# Side-chain preferences of a minibinder against a Planctomycetota Clp R domain

An arginine on a helix of the target offers a positive charge amid hydrophobic and acidic neighbours, with loops on either side of the site. The target is a Clp R domain-containing protein from a Planctomycetota bacterium, and its partner is a 91-residue helical minibinder. All structures and binding outcomes here are computed predictions, not measurements.

Target sequence: MLKDLSPQCKDAFEKASALSQEYGESRIGTAHLIYGLTGDHLSLGHRIFNDVNIYPEMFRDHLKKLPRETAEPDENGWDPRIIQAYERSKDIKKALGGGRQIMTDHLLIALLSVRSGSAYECMREFSVEPSEIINEIVEAMGFEIHECPAWDE

Starting binder sequence: MEKYPELLPEKKKILSEILEELPEEQREFFASLSKKEKREIMELADDYFKEIVEELSSEGGYSDEEFKDYLYDFLRDAFYYLLYKLKKRRQ

Folding the sequences together gives this model.
């Protein structure tokens, strides 16, 4: 499953897990993963978010505002939206470059395409449409916007 | 901390490979640039190359093959970003 993720994507999951544990949460949400992805200053996602004044700590700060859940931890549990995004990233990789591994660009586009969950709520708080960021990433990768798969919400 | 061999890959070779694999639209845009603009972009790409090598080296734990692959991937992304920003500026 995770073998087709680039090392940087795997690192983002590790960062997301560490953040979740730091806040005593029972699962990784989409904002935790975006935090992990955009914290890599070498990534295209980091550069594109900086262009619109969105920084990784803003996702972390949003998560701080949420009530902490005390339910029994699910050590293998991810927000289902992360699984949904992972599946979408396979299609995005195929359409945009088609390499062997899912890169941070593909996974970030996928996460932003899911119009619910903590990452989506962060983007609403920031007053930035996820599609605007998706489009910037796709164009920066050298593709036309219509080449990126889209999903009905 | 693992020491990676000092990567003194031929920067021109890596950048030449990136240029050869550019999507058609970006390749045409690059070809349209003046000598001065091409030099400026290549100098900025050199700056990113140094930054990427420093970051990957400080992280450690990469085989030589992994290091080269990630160096290529990150430099490609940085170069794409530089072209994208220049194209937006001209619009």
């Amino acid at each position: 499953m995770l073998k087709d993720l680039s090392p940087q994507c795997k690192d983002a999951f590790e960062k997301a897990s560490a953040l979740s544990q730091e806040y005593g949460e029972s699962r990784i949400g989409t904002a935790h993963l975006i935090y992990g992805l955009t914290g890599d200053h070498l990534s295209l996602g980091h550069r594109i978010f900086n262009d619109v004044n969105i920084y990784p700590e803003m996702f972390r700060d949003h998560l701080k505002k949420l009530p902490r859940e005390t339910a029994e931890p699910d050590e293998n549990g991810w927000d289902p939206r992360i699984i949904q995004a992972y599946e979408r990233s396979k299609d995005i990789k195929k359409a945009l470059g088609g390499g062997r591994q899912i890169m941070t660009d593909h996974l970030l586009i996928a996460l932003l395409s899911v119009r619910s969950g903590s990452a989506y709520e962060c983007m609403r708080e920031f007053s930035v449409e996820p599609s605007e960021i998706i489009n910037e990433i796709v164009e920066a990768m050298g593709f036309e916007i219509h080449e990126c798969p889209a999903w009905d919400e | 901390m693992e020491k990676y061999p000092e990567l003194l890959p031929e920067k021109k070779k890596i950048l030449s490979e990136i240029l050869e694999e550019l999507p058609e639209e970006q390749r045409e845009f690059f070809a349209s640039l003046s000598k001065k603009e091409k030099r400026e972009i290549m100098e900025l790409a050199d700056d990113y190359f140094k930054e990427i090598v420093e970051e990957l080296s400080s992280e450690g734990g990469y085989s030589d093959e992994e290091f080269k692959d990630y160096l290529y991937d990150f430099l490609r992304d940085a170069f794409y970003y530089l072209l994208y920003k220049l194209k937006k500026r001209r619009q």

Each variant is made from, and compared with, the template, meaning the best design up to that point. Mutations always refer to the binder.

## Contacts along the binder's helices and loop

The model suggests that D73N, in helix 4, leaves affinity for the target about where it was. Asp73 rests against the target's Met103, which the uncharged asparagine only grazes, and binder Glu51 also loses its contacts with target His41 and Leu42. The negative charge at position 73 appears dispensable, but the template is unchanged.

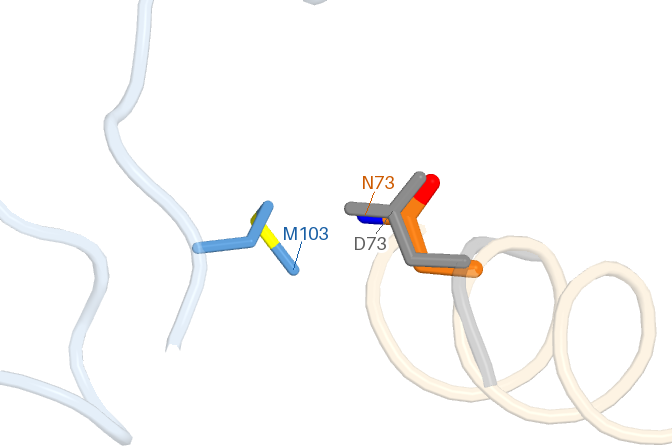
D73N beside target Met103, with the old side chain in gray, the new one in orange and target residues in blue. Only one of the repeated predictions is pictured each time, with dashes for its possible hydrogen bonds; the text follows the consensus of the predictions, so the two can differ.

For the E51L variant, in helix 3, predicted binding is weaker than that of the template. Binder Glu51 hydrogen-bonds to the target's His41 and lies against its Leu42. Leucine cannot form that hydrogen bond, which may matter, but the variant has no reliable pose from which to confirm a cause. Glutamate stays.

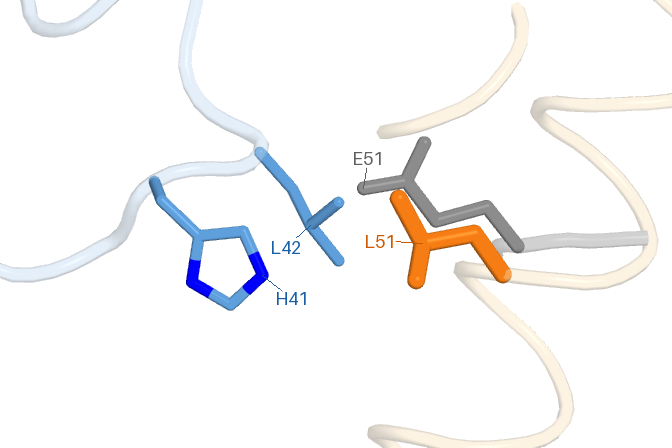
E51L with target His41 and Leu42.

As a variant of the template, P23D is predicted to be an about equally effective binder. Pro23, in the loop before helix 2, sits against the target's Gly142, whereas aspartate only brushes Gly142 and Phe143. The looser contact has no evident cost in this template, and the mutation is not adopted.

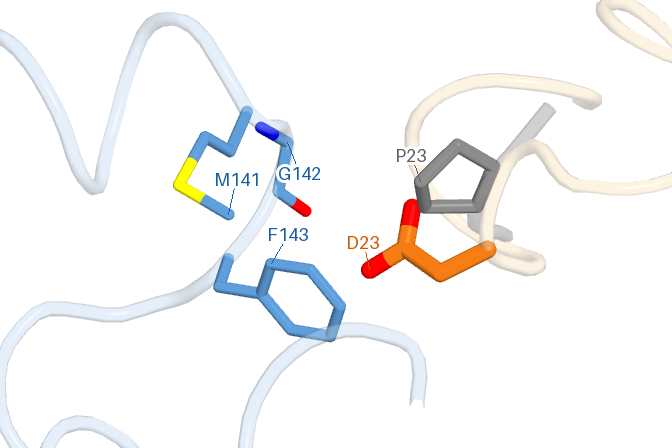
P23D near target Met141, Gly142 and Phe143.

The model suggests that Y81R, in helix 4, lowers affinity. Tyr81 lays its ring on the target's Leu44 and Arg47 and hydrogen-bonds to target Asp51. Arginine would remove the ring and bring a positive charge close to Arg47. This is a plausible explanation only, since the variant cannot be placed with confidence. Tyrosine is retained.

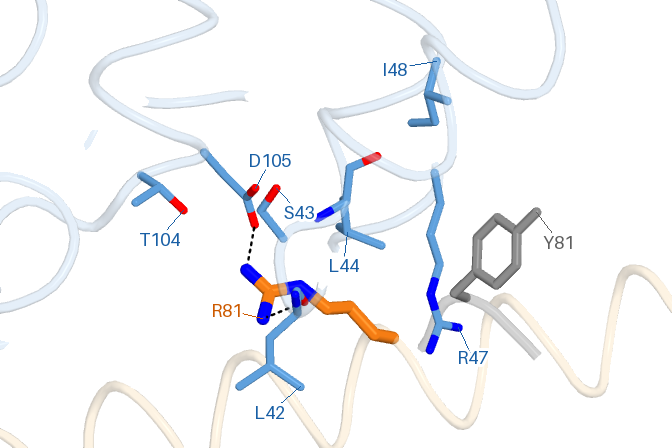
Y81R among target residues including Leu44, Arg47 and Ile48.

Computed binding of the F74T variant, also in helix 4, is on par with that of the template. Phe74 contacts the target's Gln8 and Leu42, and the smaller threonine keeps only Leu42, from which binder Glu55 slips away. A large aromatic group seems unnecessary here, although with no gain the template keeps it.

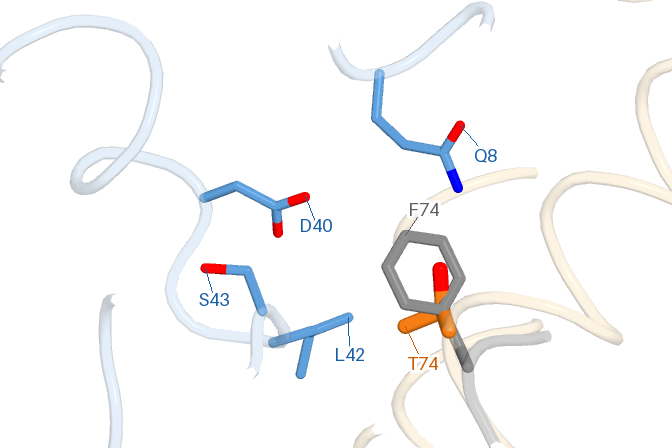
F74T with target Gln8, Asp40, Leu42 and Ser43.

L82H, further along helix 4, is predicted to be a far stronger binder than the template. Leu82 has no persistent contact with the target, and histidine merely skims target Arg47. Elsewhere, binder Tyr84 gains a hydrogen bond to target Glu139, while binder Glu55 leaves target Leu42 and approaches the like-charged Asp40. These contacts do not account for so large a gain, which may arise indirectly from how the helix sits. L82H enters the template.

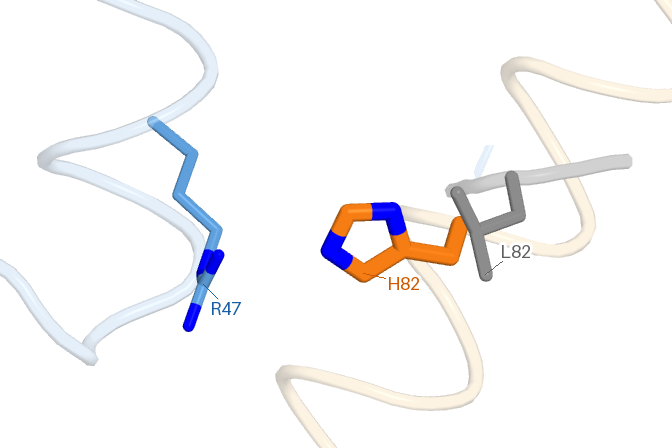
L82H beside target Arg47.

The model suggests that E51R leaves affinity lower than before. Arginine makes no lasting contact in place of glutamate's with target His41 and Leu42, and binder Tyr81 loses touch with target Ile48. A new salt bridge from binder Asp69 to target Arg100 and contact between binder Tyr72 and target Met103 do not compensate. Taken with E51L, this suggests that an acidic hydrogen-bond acceptor suits the position, and Glu51 remains.

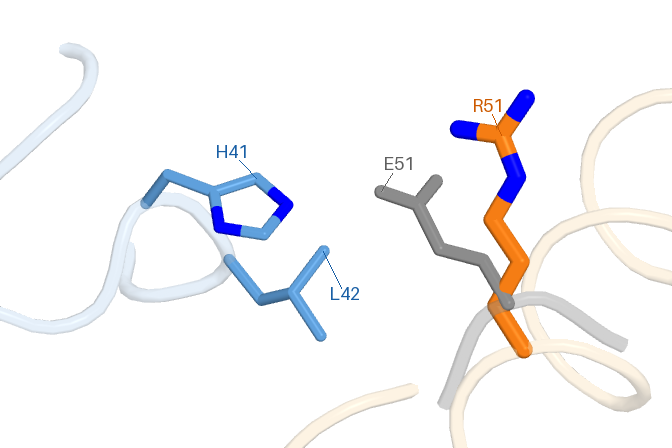
E51R with target His41 and Leu42.

## The target's Ala140–Gly142 backbone and Pro7–Asp11 helix

Predicted binding of the Q26H variant, in helix 2, is stronger than that of the template. Gln26 hydrogen-bonds to the backbone of target Ala140 and rests on Gly142. Histidine preserves these contacts and adds a hydrogen bond to the Gly142 backbone. Glycine leaves the main chain accessible, which probably suits a flat, polar ring. Other contacts shift too: binder Ile52 and Glu55 settle onto target Leu42, while binder Asp73 releases target Ser6 and Pro7. Q26H is carried forward.

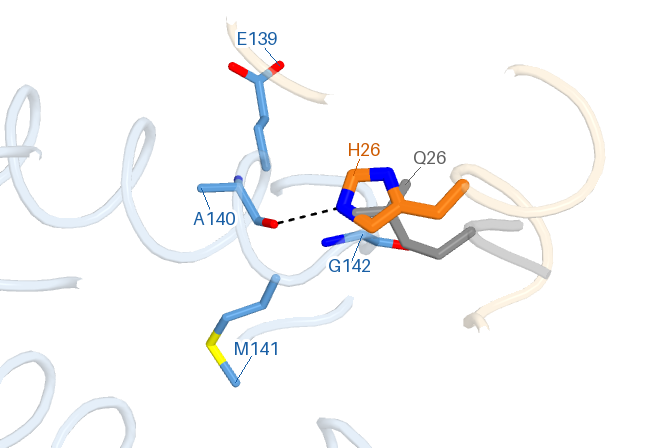
Q26H along target Glu139, Ala140, Met141 and Gly142.

As a variant of the template, Y70R, in helix 4, is expected to be a stronger binder. Tyr70 lies against the target's Pro7 and Gln8 and hydrogen-bonds to the Pro7 backbone. Arginine trades these contacts for a salt bridge with target Asp11, so charge pairing appears to be worth more here than aromatic packing. The template now includes Y70R.

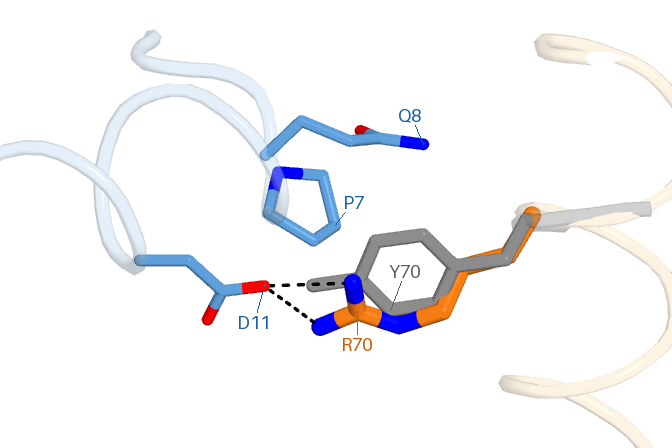
Y70R with target Pro7, Gln8 and Asp11.

The model suggests that H26T reduces affinity. Threonine keeps the hydrogen bond to the backbone of target Gly142 but loses both the bond to Ala140 and the packing on Gly142, perhaps because it is too short. Neighbouring binder Glu25 also comes off target Gly142 and Glu144. Hydrogen bonds gained by binder Tyr48 and Glu51 do not make up the difference, and His26 stays.

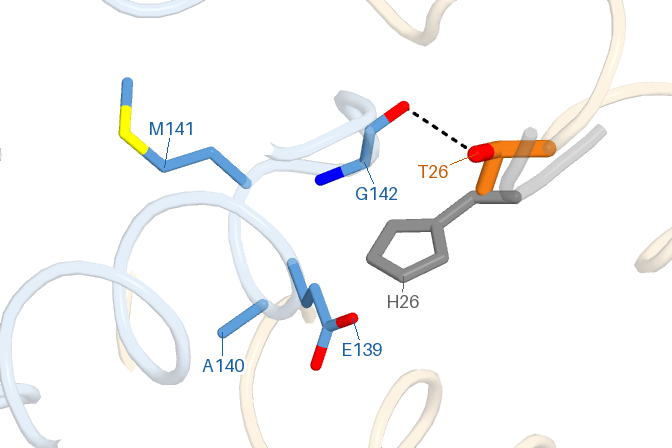
H26T along target Glu139 to Gly142.

## The target's His41–Leu42 loop and the region around Met141

For the E55S variant, in helix 3, modelled binding is comparable to that of the template. Glu55 lies across the target's His41 and Leu42, which the short serine hardly reaches. This packing apparently contributes little, in contrast to the sensitivity of binder position 51 a turn away. The mutation is not kept.

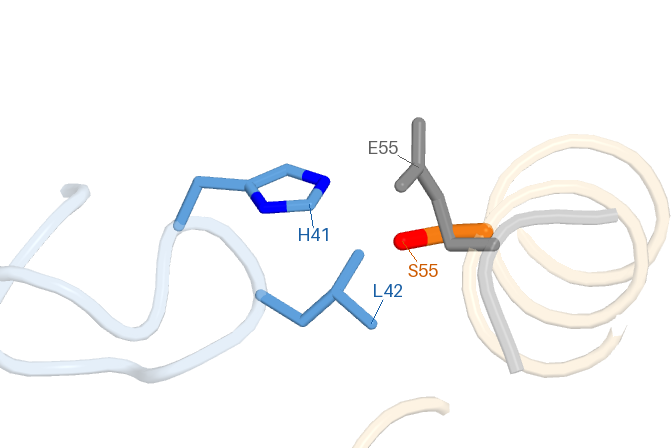
E55S with target His41 and Leu42.

H26F is predicted to be a weaker binder than the template. Phenylalanine spreads over target Ala140, Met141 and Gly142 but cannot make histidine's backbone hydrogen bonds, and binder Glu25 loses contact with Gly142. The comparisons with glutamine, threonine and phenylalanine together suggest that position 26 benefits from hydrogen bonding to both Ala140 and Gly142, and that a ring alone is insufficient. Histidine is retained.

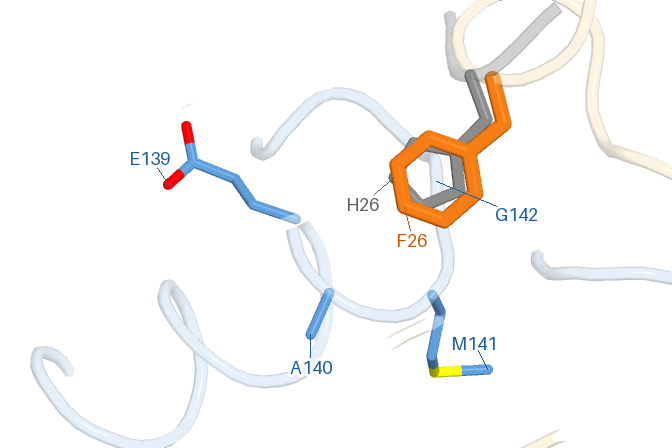
H26F along target Glu139 to Gly142.

The model suggests that Y80N, in helix 4, leaves affinity essentially unchanged. Tyr80 leans on the target's Met141, while asparagine makes only glancing contact with Ala140 and Met141. Binder Glu25 also leaves target Gly142, and binder Asp77 loses its hydrogen bond to the backbone of target Leu44. The Tyr80 ring seems expendable, but the template stands.

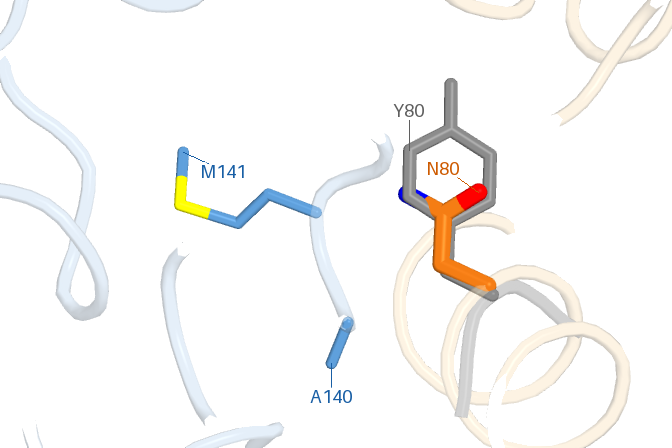
Y80N near target Ala140 and Met141.

Predicted binding of the P23M variant is far weaker than that of the template. Pro23 now sits on both Gly142 and Phe143 of the target, whereas methionine holds no stable contact, and binder Glu25 loses Gly142 and Glu144. The loop seems to disengage, with new contacts forming elsewhere, such as binder Tyr80 on target Leu44. A long, flexible side chain may fit poorly where proline, and aspartate in an earlier template, are accommodated. Proline stays.

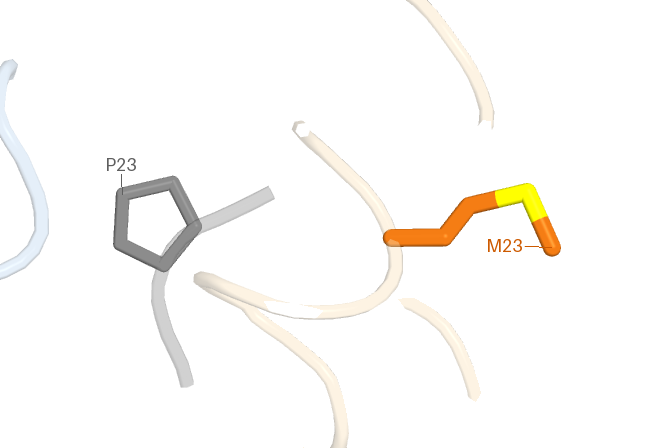
P23M, with the old binder laid onto the new pose and no target residue close enough to be drawn.

## The target's Leu44–Asp51 helix and Glu136–Phe143 segment

The variant combining E28K in helix 2, Y48D in helix 3 and D77E in helix 4 is predicted to be a stronger binder than the template. Position 28 has no sustained target contact before or after. Binder Tyr48 only grazes target Arg47 in this template, whereas aspartate forms a salt bridge with it. Glu77, like Asp77, packs against target Leu44, hydrogen-bonds to its backbone and remains near the like-charged Asp105. The salt bridge is the most visible change, but no variant separates the mutations, so none can be credited alone. All three are carried forward.

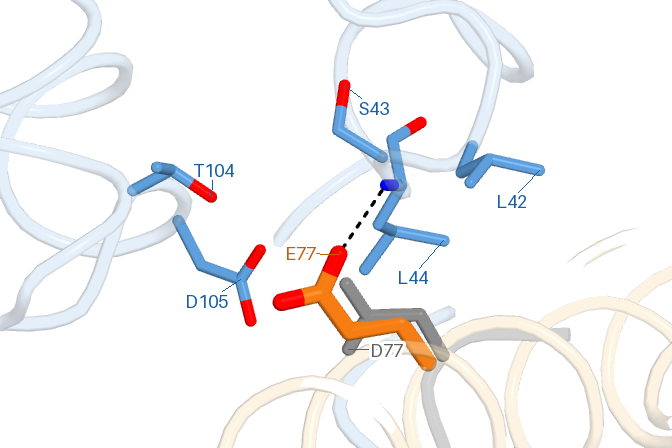
D77E among target Leu42, Ser43, Leu44, Thr104 and Asp105.

The model suggests that P23S leaves affinity lower than before. Serine keeps contact with target Phe143 and exchanges proline's packing on Gly142 for a hydrogen bond to its backbone. Binder Arg76 gains a salt bridge with target Asp105, while binder Glu25 and Tyr84 lose packing on target Glu144 and Ile48, respectively. These mixed changes give no clear cause. Proline's rigidity may help, although the earlier tolerance of aspartate shows that it is not always required. Pro23 remains.

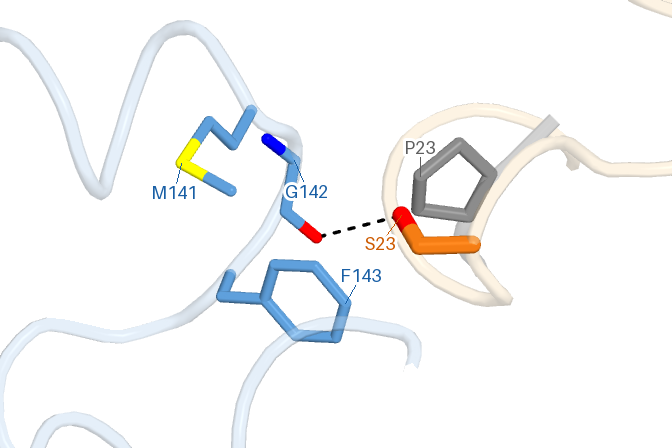
P23S near target Met141, Gly142 and Phe143.

Computed binding of the Y84F variant, in helix 4, is on par with that of the template. Tyr84 packs against the target's Ile48, Glu139 and Ala140 and hydrogen-bonds to Glu136. Phenylalanine lacks the hydroxyl but packs against all of these residues, suggesting that the hydrogen bond adds little to the ring's contribution. The template keeps tyrosine.

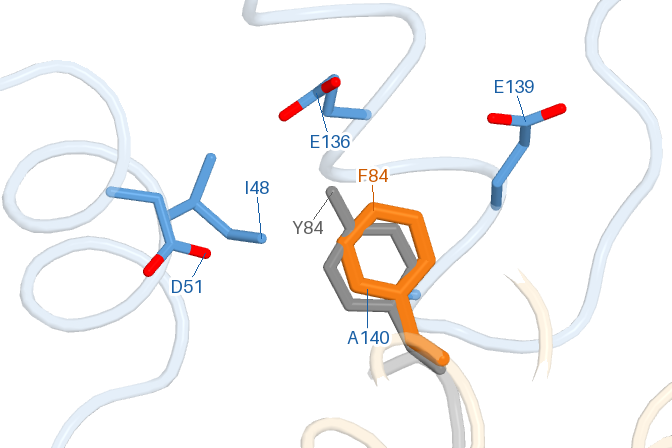
Y84F among target Ile48, Asp51, Glu136, Glu139 and Ala140.

## The assembled interface

The best design carries Q26H, E28K, Y48D, Y70R, D77E and L82H. It is predicted to bind far more strongly than the starting design, and its interface is modelled with confidence.

Final binder sequence: MEKYPELLPEKKKILSEILEELPEEHRKFFASLSKKEKREIMELADDDFKEIVEELSSEGGYSDEEFKDRLYDFLREAFYYHLYKLKKRRQ

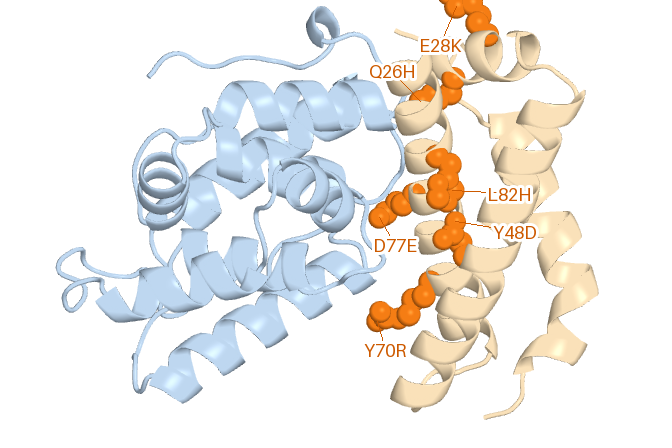
The whole final complex, with the target in pale blue, the binder in pale orange and side chains that differ from the start as orange spheres.

The predictions favor a binder that combines aromatic packing with well-placed polar groups. Binder Tyr81 covers target Leu44, Arg47 and Ile48 while hydrogen-bonding to Asp51, and either tyrosine or phenylalanine serves at position 84. At the target's Ala140–Phe143 stretch, the preference is for histidine at binder position 26 to bond with the backbone and proline at 23 to lie against the loop. Glutamate at binder position 51 suits target His41. Histidine at 82 is strongly favored over leucine, for reasons the contacts leave unexplained.

Complementary charge is also favored, most clearly in binder Arg70 opposite target Asp11. Binder Asp48 pairs with target Arg47, though it is supported only together with Lys28 and Glu77. Binder Lys85 pairs with target Asp51, and Lys88 with Glu136 and Glu139, but neither lysine is tested by mutation.

Binder positions 55, 73, 74 and 80 each tolerate the polar replacement tried. The predictions argue against arginine at 81, leucine or arginine at 51, threonine or phenylalanine at 26, and serine or, especially, methionine at 23.